Client: An arginine on one of the target's helices pairs with two aspartates of my binder. The target is an N-acetyltransferase from Eubacteriales, possibly a single domain.

Target: MYEHIRIETERLVIGNFTNADIIQLHMIMNNEAIMKYVPFAKERTLEECQELMKRILNRYKESTISNFKGFLLLVVAKDNNECVGFVGLFPLTYDTTENELFYGLFEEHYGKGYATEIGKAIIEYGFKNMNINKIVATVNKDNEVSKRVLDKMGMCFEYEIEDEEDSSYDGELMYSIKSIG

Starting binder: MSYMTRKAVRNLRQGVKYARKNFPEEVADEVEALYLDNMERLDPYSVNAFDDAMDYTDKIVEVLRAAQ

Predicted complex (target, then binder):
């Protein structure tokens, strides 16, 4: 029952995508800066984004506190209603109280502390509202800006990922934060 | 296949390892069958590959929760 999410921060509103946001979704999924660090797929047509929107909205409806199926949320700046980007949480198969955090911002919104603000807000929401005990994120070891952002969210380095079956994980670091209770 | 799809596929593989370590063999076999079904049907060039793998994540989680 995650159809009515509204998380306010100092400068941002984080909430559900709706069908009215199809253009913003299309912009996000085809943005070079976002896809450089959070690549989901090749460029999407508008029709492909409409199909994606249906899946996004269905996950809001189908998810429950005891069976969270993940979500993507839209991030909007309060003062001008501009789309800043997106944030998501997705469950891990080996512990249903653990989720992976993903986010992406349009390049014109870099350098304002927005990524940290988004991450702190989602972590707090996850721990207080969603019965989530641990949130993880990955970052390439060479991405100093993103490592700093994760540190500022209160996340700590946990280990370097080693995956003998997928060399694309070379240099990927796992960061995590646990709920105090 | 995109990096995000690779992350979702890895999550499925980690689910199989977890099931083998912590659950009866019959449960682990069911989880592995779901993982292998995803890999058989996976189209690495599809824009939907990540979301399709996430559907299998849901199925694996459901199996593991039912077995607890």
């Amino acid at each position: 029952m995650y159809e009515h999410i509204r998380i306010e921060t100092e400068r941002l509103v984080i909430g559900n995508f709706t069908n009215a946001d199809i253009i913003q979704l299309h912009m996000i999924m085809n943005n070079e800066a976002i896809m450089k660090y959070v690549p989901f797929a090749k460029e999407r047509t508008l029709e492909e984004c409409q199909e994606l929107m249906k899946r996004i909205l269905n996950r809001y409806k189908e998810s429950t506190i005891s069976n969270f199926k993940g979500f993507l949320l839209l991030v909007v700046a309060k003062d001008n209603n501009e789309c800043v980007g997106f944030v998501g949480l997705f469950p891990l198969t080996y512990d249903t109280t653990e989720n992976e955090l993903f986010y992406g911002l349009f390049e014109e919104h870099y350098g304002k502390g927005y990524a940290t603000e988004i991450g702190k807000a989602i972590i707090e929401y996850g721990f207080k509202n969603m019965n989530i005990n641990k949130i993880v994120a990955t970052v390439n070891k060479d991405n100093e800006v993103s490592k700093r952002v994760l540190d500022k969210m209160g996340m700590c380095f946990e280990y370097e990922i080693e995956d003998e079956e997928d060399s694309s994980y070379d240099g990927e670091l796992m960061y995590s934060i646990k709920s105090i209770g | 296949m995109s990096y995000m799809t690779r992350k979702a596929v890895r999550n499925l593989r980690q689910g199989v390892k977890y099931a083998r370590k912590n659950f009866p063999e019959e449960v682990a076999d069911e989880v592995e069958a779901l993982y292998l079904d995803n890999m058989e049907r996976l189209d690495p060039y599809s824009v939907n590959a990540f979301d399709d793998a996430m559907d299998y994540t849901d199925k694996i989680v459901e199996v593991l929760r039912a077995a607890q």

Consultant: That is the target's R55. Every structure and effect here is computed, not measured. Mutated positions are the binder's, their contact partners are the target's, and each mutant is built on and compared with the best design so far.

Client: Take S2V, R13K, D52Q and D55N. S2 touches F40, R13 pairs with D163 and E165, D52 with R55, and D55 with R55 and R59. Which way does binding move?

Consultant: Predicted binding deteriorates, and no reliable pose emerges. Neutralizing two acids facing arginines may contribute.

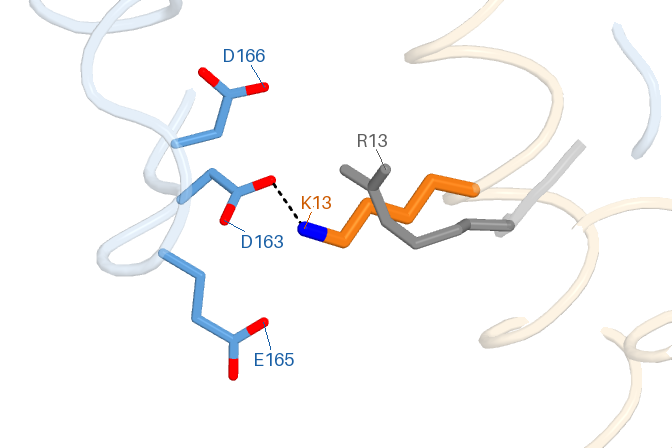
R13K near the target's D163, E165 and D166, with the old side chain gray, the new one orange and target residues blue. In every panel, a dashed line is a polar contact in that particular model; only those that persist from model to model count as bonds in the text.

Client: Do S2R, R6E, N11H and V47A make a better or worse binder? S2 meets F40, R6 pairs with D166, N11 hydrogen-bonds to P91 and T93, and V47 rests against A41, R44 and E48.

Consultant: A worse one, the model says, with its placement uncertain. R6E could put an acid beside an acid.

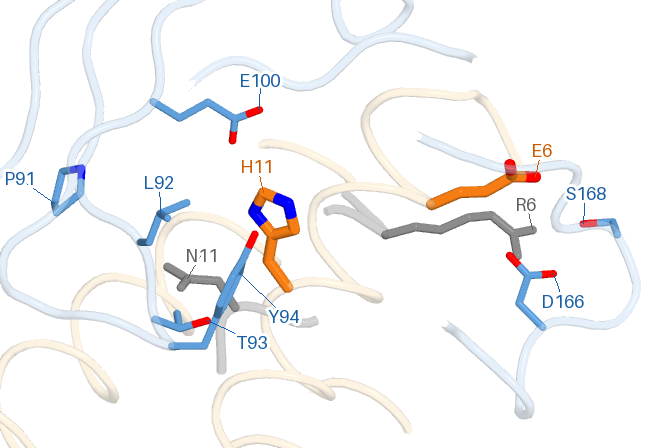
N11H and R6E near the target's P91, T93 and D166.

Client: Might R10N with L12F bind more poorly? R10 pairs with D163 and lies against Y169; L12 grazes T93.

Consultant: Yes, poorer binding is expected, without a trustworthy pose. Asparagine lacks arginine's charge and reach, though the added bulk at 12 could also matter.

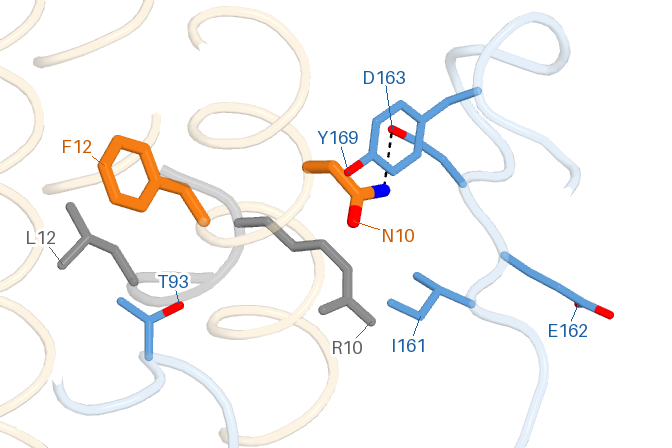
R10N and L12F near the target's T93, D163 and Y169.

Client: Which direction for Y3V, K7Y, Y18F and R65N? Y3 contacts P39, Y169 and E172, and K7 reaches E100, F102 and T138. Y18 touches Y94, and R65 hydrogen-bonds to S66 and N67.

Consultant: Sharply downward in the prediction, with no settled pose. Losing lysine's salt bridge to E100 is one plausible cost.

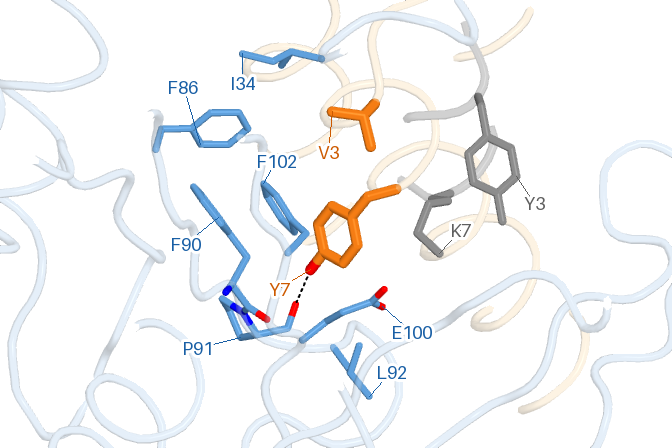
K7Y and Y3V near the target's F90, E100 and F102.

Client: Better or worse with K7L, R10M and V47I? K7 and R10 pair with E100 and D163, and V47 sits by R44 and E48.

Consultant: A much worse binder is predicted, and it cannot be placed reliably. That acidic patch probably needs its positive partners.

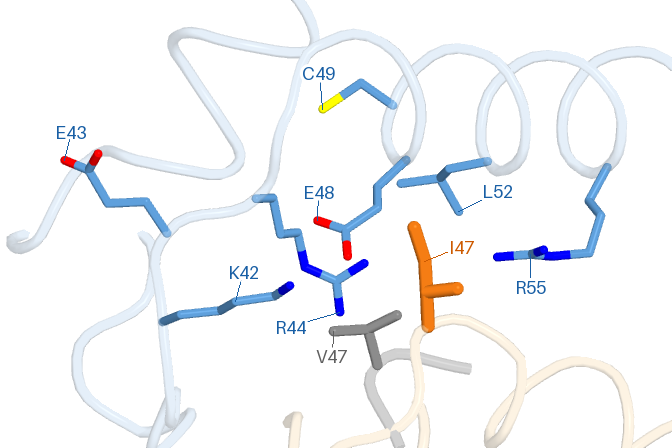
V47I near the target's R44, E48 and L52.

Client: Would M4A, R13A and F50L weaken binding? M4 nestles against V38, P39, F40 and F102, R13 pairs with D163 and E165, and F50 contacts F40 and F90.

Consultant: Yes, far poorer binding is expected, and the pose is unclear. All three side chains shrink, which may leave hydrophobic surface uncovered.

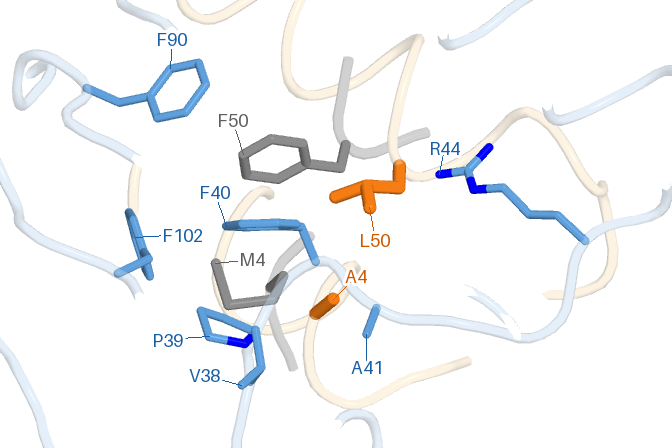
M4A and F50L near the target's F40, F90 and F102.

Client: How does binding change with Y3R, M4Q, M54R and I60L? Y3 and M4 both touch P39, M54 touches F90, and I60 touches T93.

Consultant: Modelled binding falls, with no dependable pose. Both methionines turn polar beside aromatic rings, a possible reason.

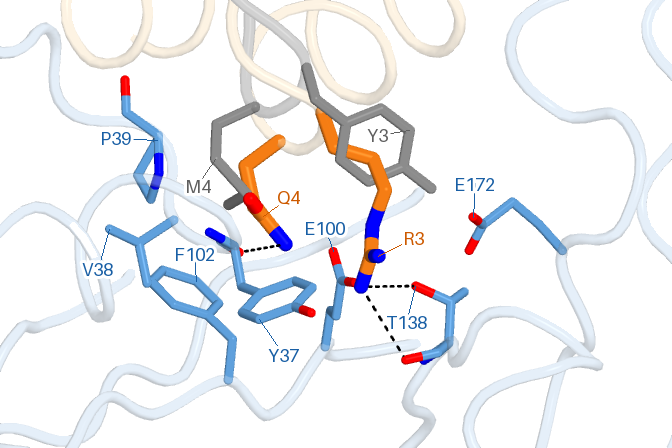
Y3R and M4Q near the target's P39, F102 and E172.

Client: Do M4Q, V9I, N11R and Q14F help or hurt? M4 lies on F40 and F102, V9 has no lasting contact, N11 bonds to P91 and T93, and Q14 touches Y94.

Consultant: They make a far worse binder in the model, again without a clear pose. M4Q recurs, but never alone, so its share is unknown.

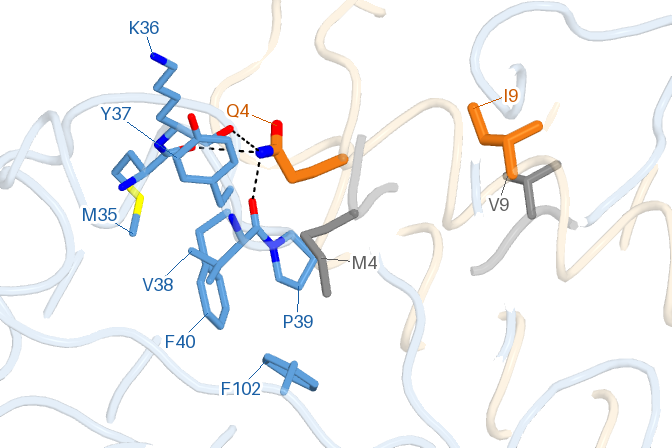
M4Q and V9I near the target's P39, F40 and F102.

Client: Might Y3R, R13H and Y18M bind more poorly? Y3 contacts P39, Y169 and E172, R13 pairs with D163 and E165, and Y18 leans on Y94.

Consultant: No, they should bind far better by the prediction, and all three are carried forward. The binder shifts, and its S2 leaves F40 for M35 and Y37. R3 hydrogen-bonds to the backbones of I34 and Y103, H13 hydrogen-bonds to D163 and E165, and M18 keeps Y94. The new seating may explain the gain. Y3R also appears in an earlier, losing mutant, so its company matters.

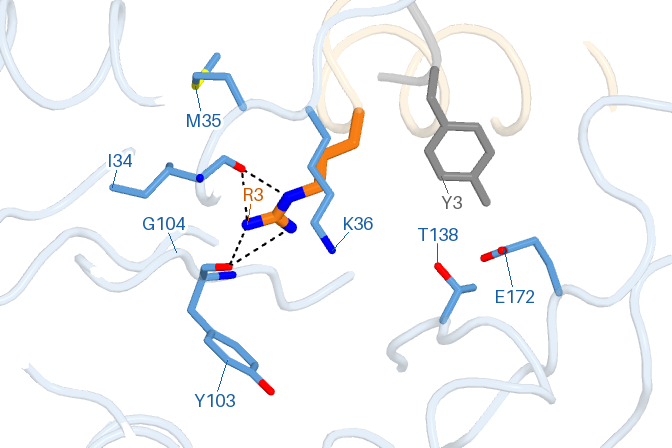
Y3R near the target's I34, K36 and Y103.

Client: Which way with A8S and N48P? A8 has no regular partner, while N48 now hydrogen-bonds to R55.

Consultant: Predicted binding drops steeply, and the pose becomes uncertain. Proline cannot donate a hydrogen bond and may distort the binder's loop.

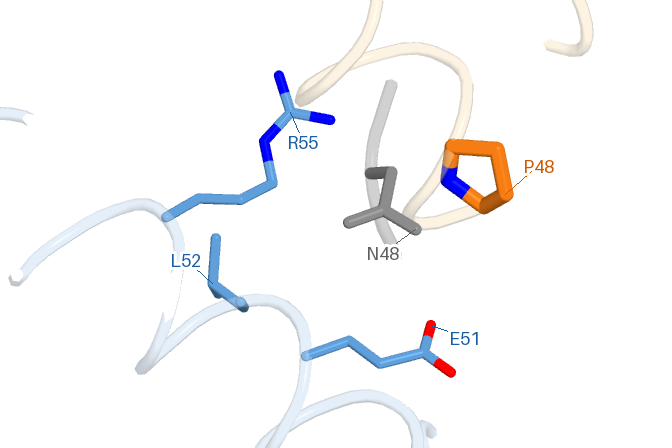
N48P near the target's E51, L52 and R55.

Client: Better or worse with V9I, Q14F, D51F and T57R? V9 brushes Y169, Q14 skims I161 and D163, D51 pairs with R55 and R59, and T57 touches P91 and T93.

Consultant: A better binder is predicted, so all four stay. F51 settles among L52, R55, I56, R59, L72 and F90, and F14 meets Y94, I161 and D163. R57 hydrogen-bonds to L92's backbone, I9 still only brushes Y169, and R3 loses its bonds to I34 and Y103. Broader hydrophobic packing, including against the arginines' carbon stems, plausibly outweighs the lost salt bridges.

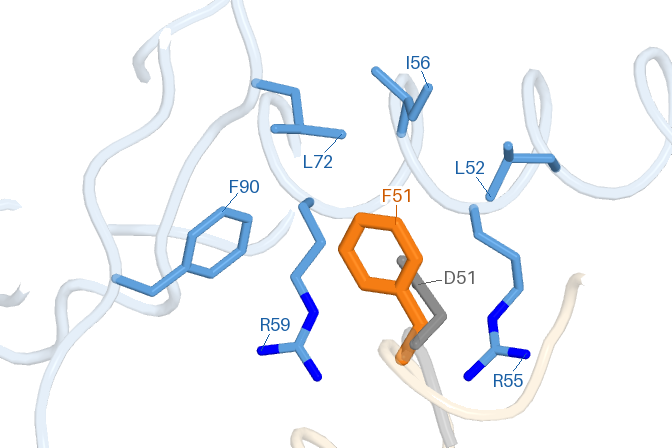
D51F near the target's L52, R55, I56, R59 and F90.

Client: Should R3E, R6K, N11H and R65E bind more poorly? R3 sits near the like-charged K36. R6's backbone hydrogen-bonds to Y169, and the side chains of N11 and R65 bond to E100 and N67.

Consultant: Yes, weaker binding is expected. E3 contacts K36 and Y37, and H11 keeps E100, but K6 only grazes Y37 and E65 has no stable partner. F14 also loses I161 and D163. Those losses may outweigh any relief of repulsion.

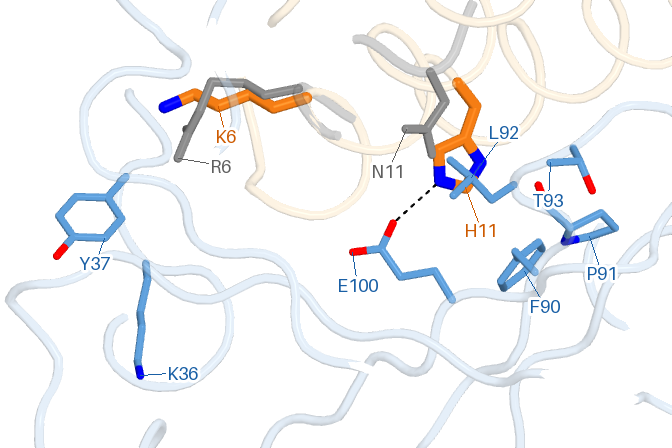
N11H and R6K near the target's Y37, P91 and E100.

Client: What direction for Y45I, I60N and R65S? Y45 rests on P39 and A41, I60 rests on T93, and R65 bonds to N67.

Consultant: Computed binding deteriorates greatly, with no reliable placement. Smaller or more polar side chains may give up those contacts.

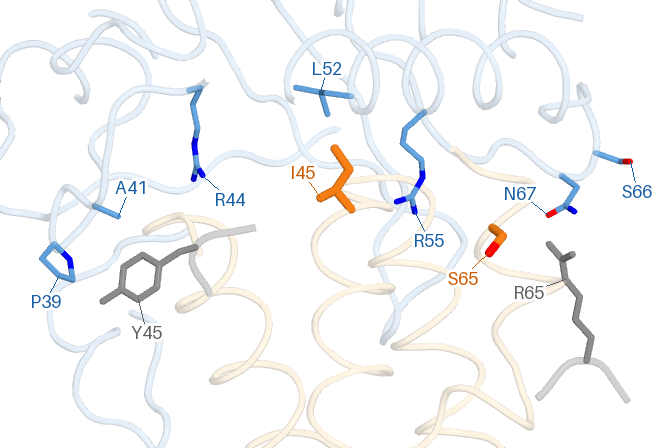
Y45I and R65S laid onto the earlier design's pose, near the target's P39, A41 and N67.

Client: Are F14I, M18V and F51Y an improvement or a setback? F14 and M18 share Y94, and F51 occupies the patch around L52, I56 and L72.

Consultant: A predicted setback. I14 has no persistent contact, V18 hardly reaches Y94, and Y51 keeps most neighbors but loses L72. The shorter branched residues probably cover Y94 poorly, and a hydroxyl may not suit that greasy patch.

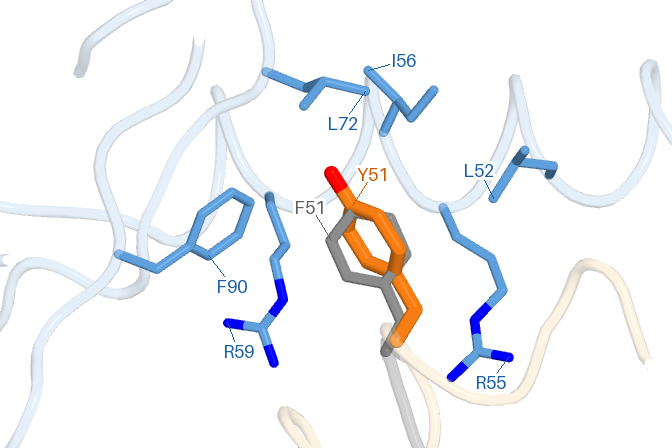
F51Y near the target's L52, I56, L72 and F90.

Client: Might N48V with D55E weaken binding? N48 hydrogen-bonds to R55, and D55 pairs with R55 and R59.

Consultant: No, stronger binding is predicted, and both are kept. V48 packs against E51, L52 and R55, E55 retains only the bridge to R55, and the binder's F50 gains F102. Extra nonpolar contact may be the benefit, though neither mutation is tried alone.

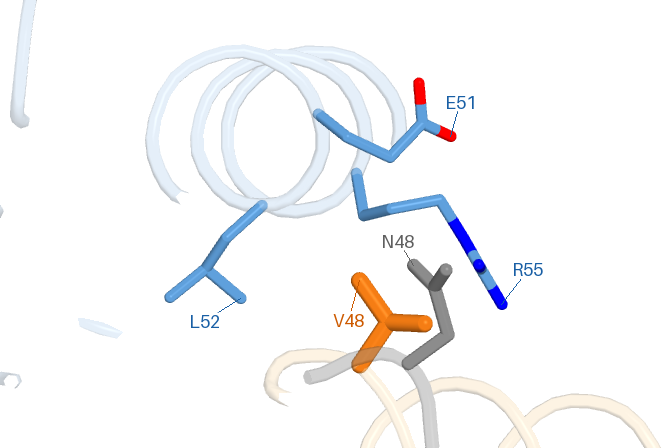
N48V near the target's E51, L52 and R55.

Client: Which way with Y45F, M54L, E55V and R57Y? Y45 touches P39, M54 touches F90, E55 pairs with R55, and R57 contacts P91, L92 and T93 near the like-charged R59.

Consultant: Far downward in the prediction. F45 moves to A41, L54 keeps F90, V55 merely brushes R59, and Y57 trades the backbone bond to L92 for one to T93. The binder's N11 also loses Y94 and E100. The missing salt bridge to R55 may be part of the cost.

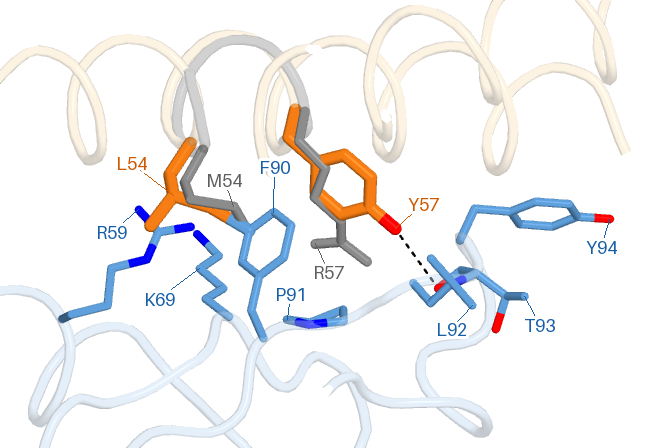
R57Y and M54L near the target's R59, F90, P91 and T93.

Client: Which design comes out best?

Consultant: The one carrying Y3R, V9I, R13H, Q14F, Y18M, N48V, D51F, D55E and T57R. It has a confidently modelled interface and is predicted to bind far better than the start.

Best design: MSRMTRKAIRNLHFGVKMARKNFPEEVADEVEALYLDNMERLDPYSVVAFFDAMEYRDKIVEVLRAAQ

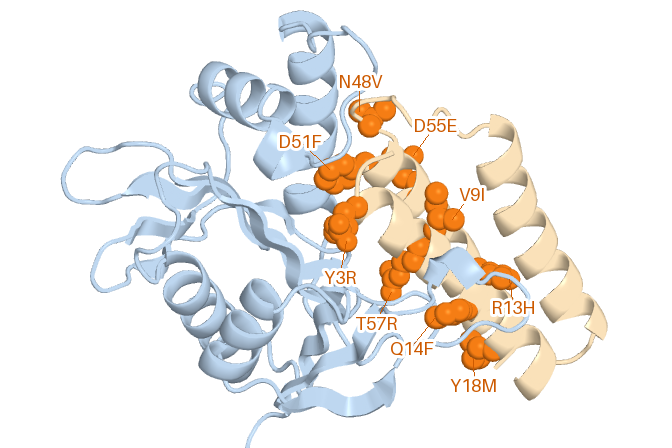
The whole final complex, with the target pale blue, the binder pale orange and side chains differing from the start as orange spheres.

Client: What does this target want from a binder?

Consultant: The predictions favor hydrophobic packing bordered by complementary charges, though grouped mutations make each preference an inference. On the binder's first helix, they favor M4 against F86 and F102, F14 and M18 over Y94, and K7, R10, N11 and H13 offering positive charges or hydrogen bonds to E100, T138 and D163.

In the loop and third helix, they favor nonpolar V47 and V48, F50 and M54 against F90, and F51 beside L52 and I56. Acids at 52, 55 and 58 answer the target's R55 and R59, while R57, I60 and R65 reach L92, T93 and N67.

They disfavor shrinking the hydrophobic side chains or making them polar, removing the charges at 7, 10 or 55, and putting proline at 48.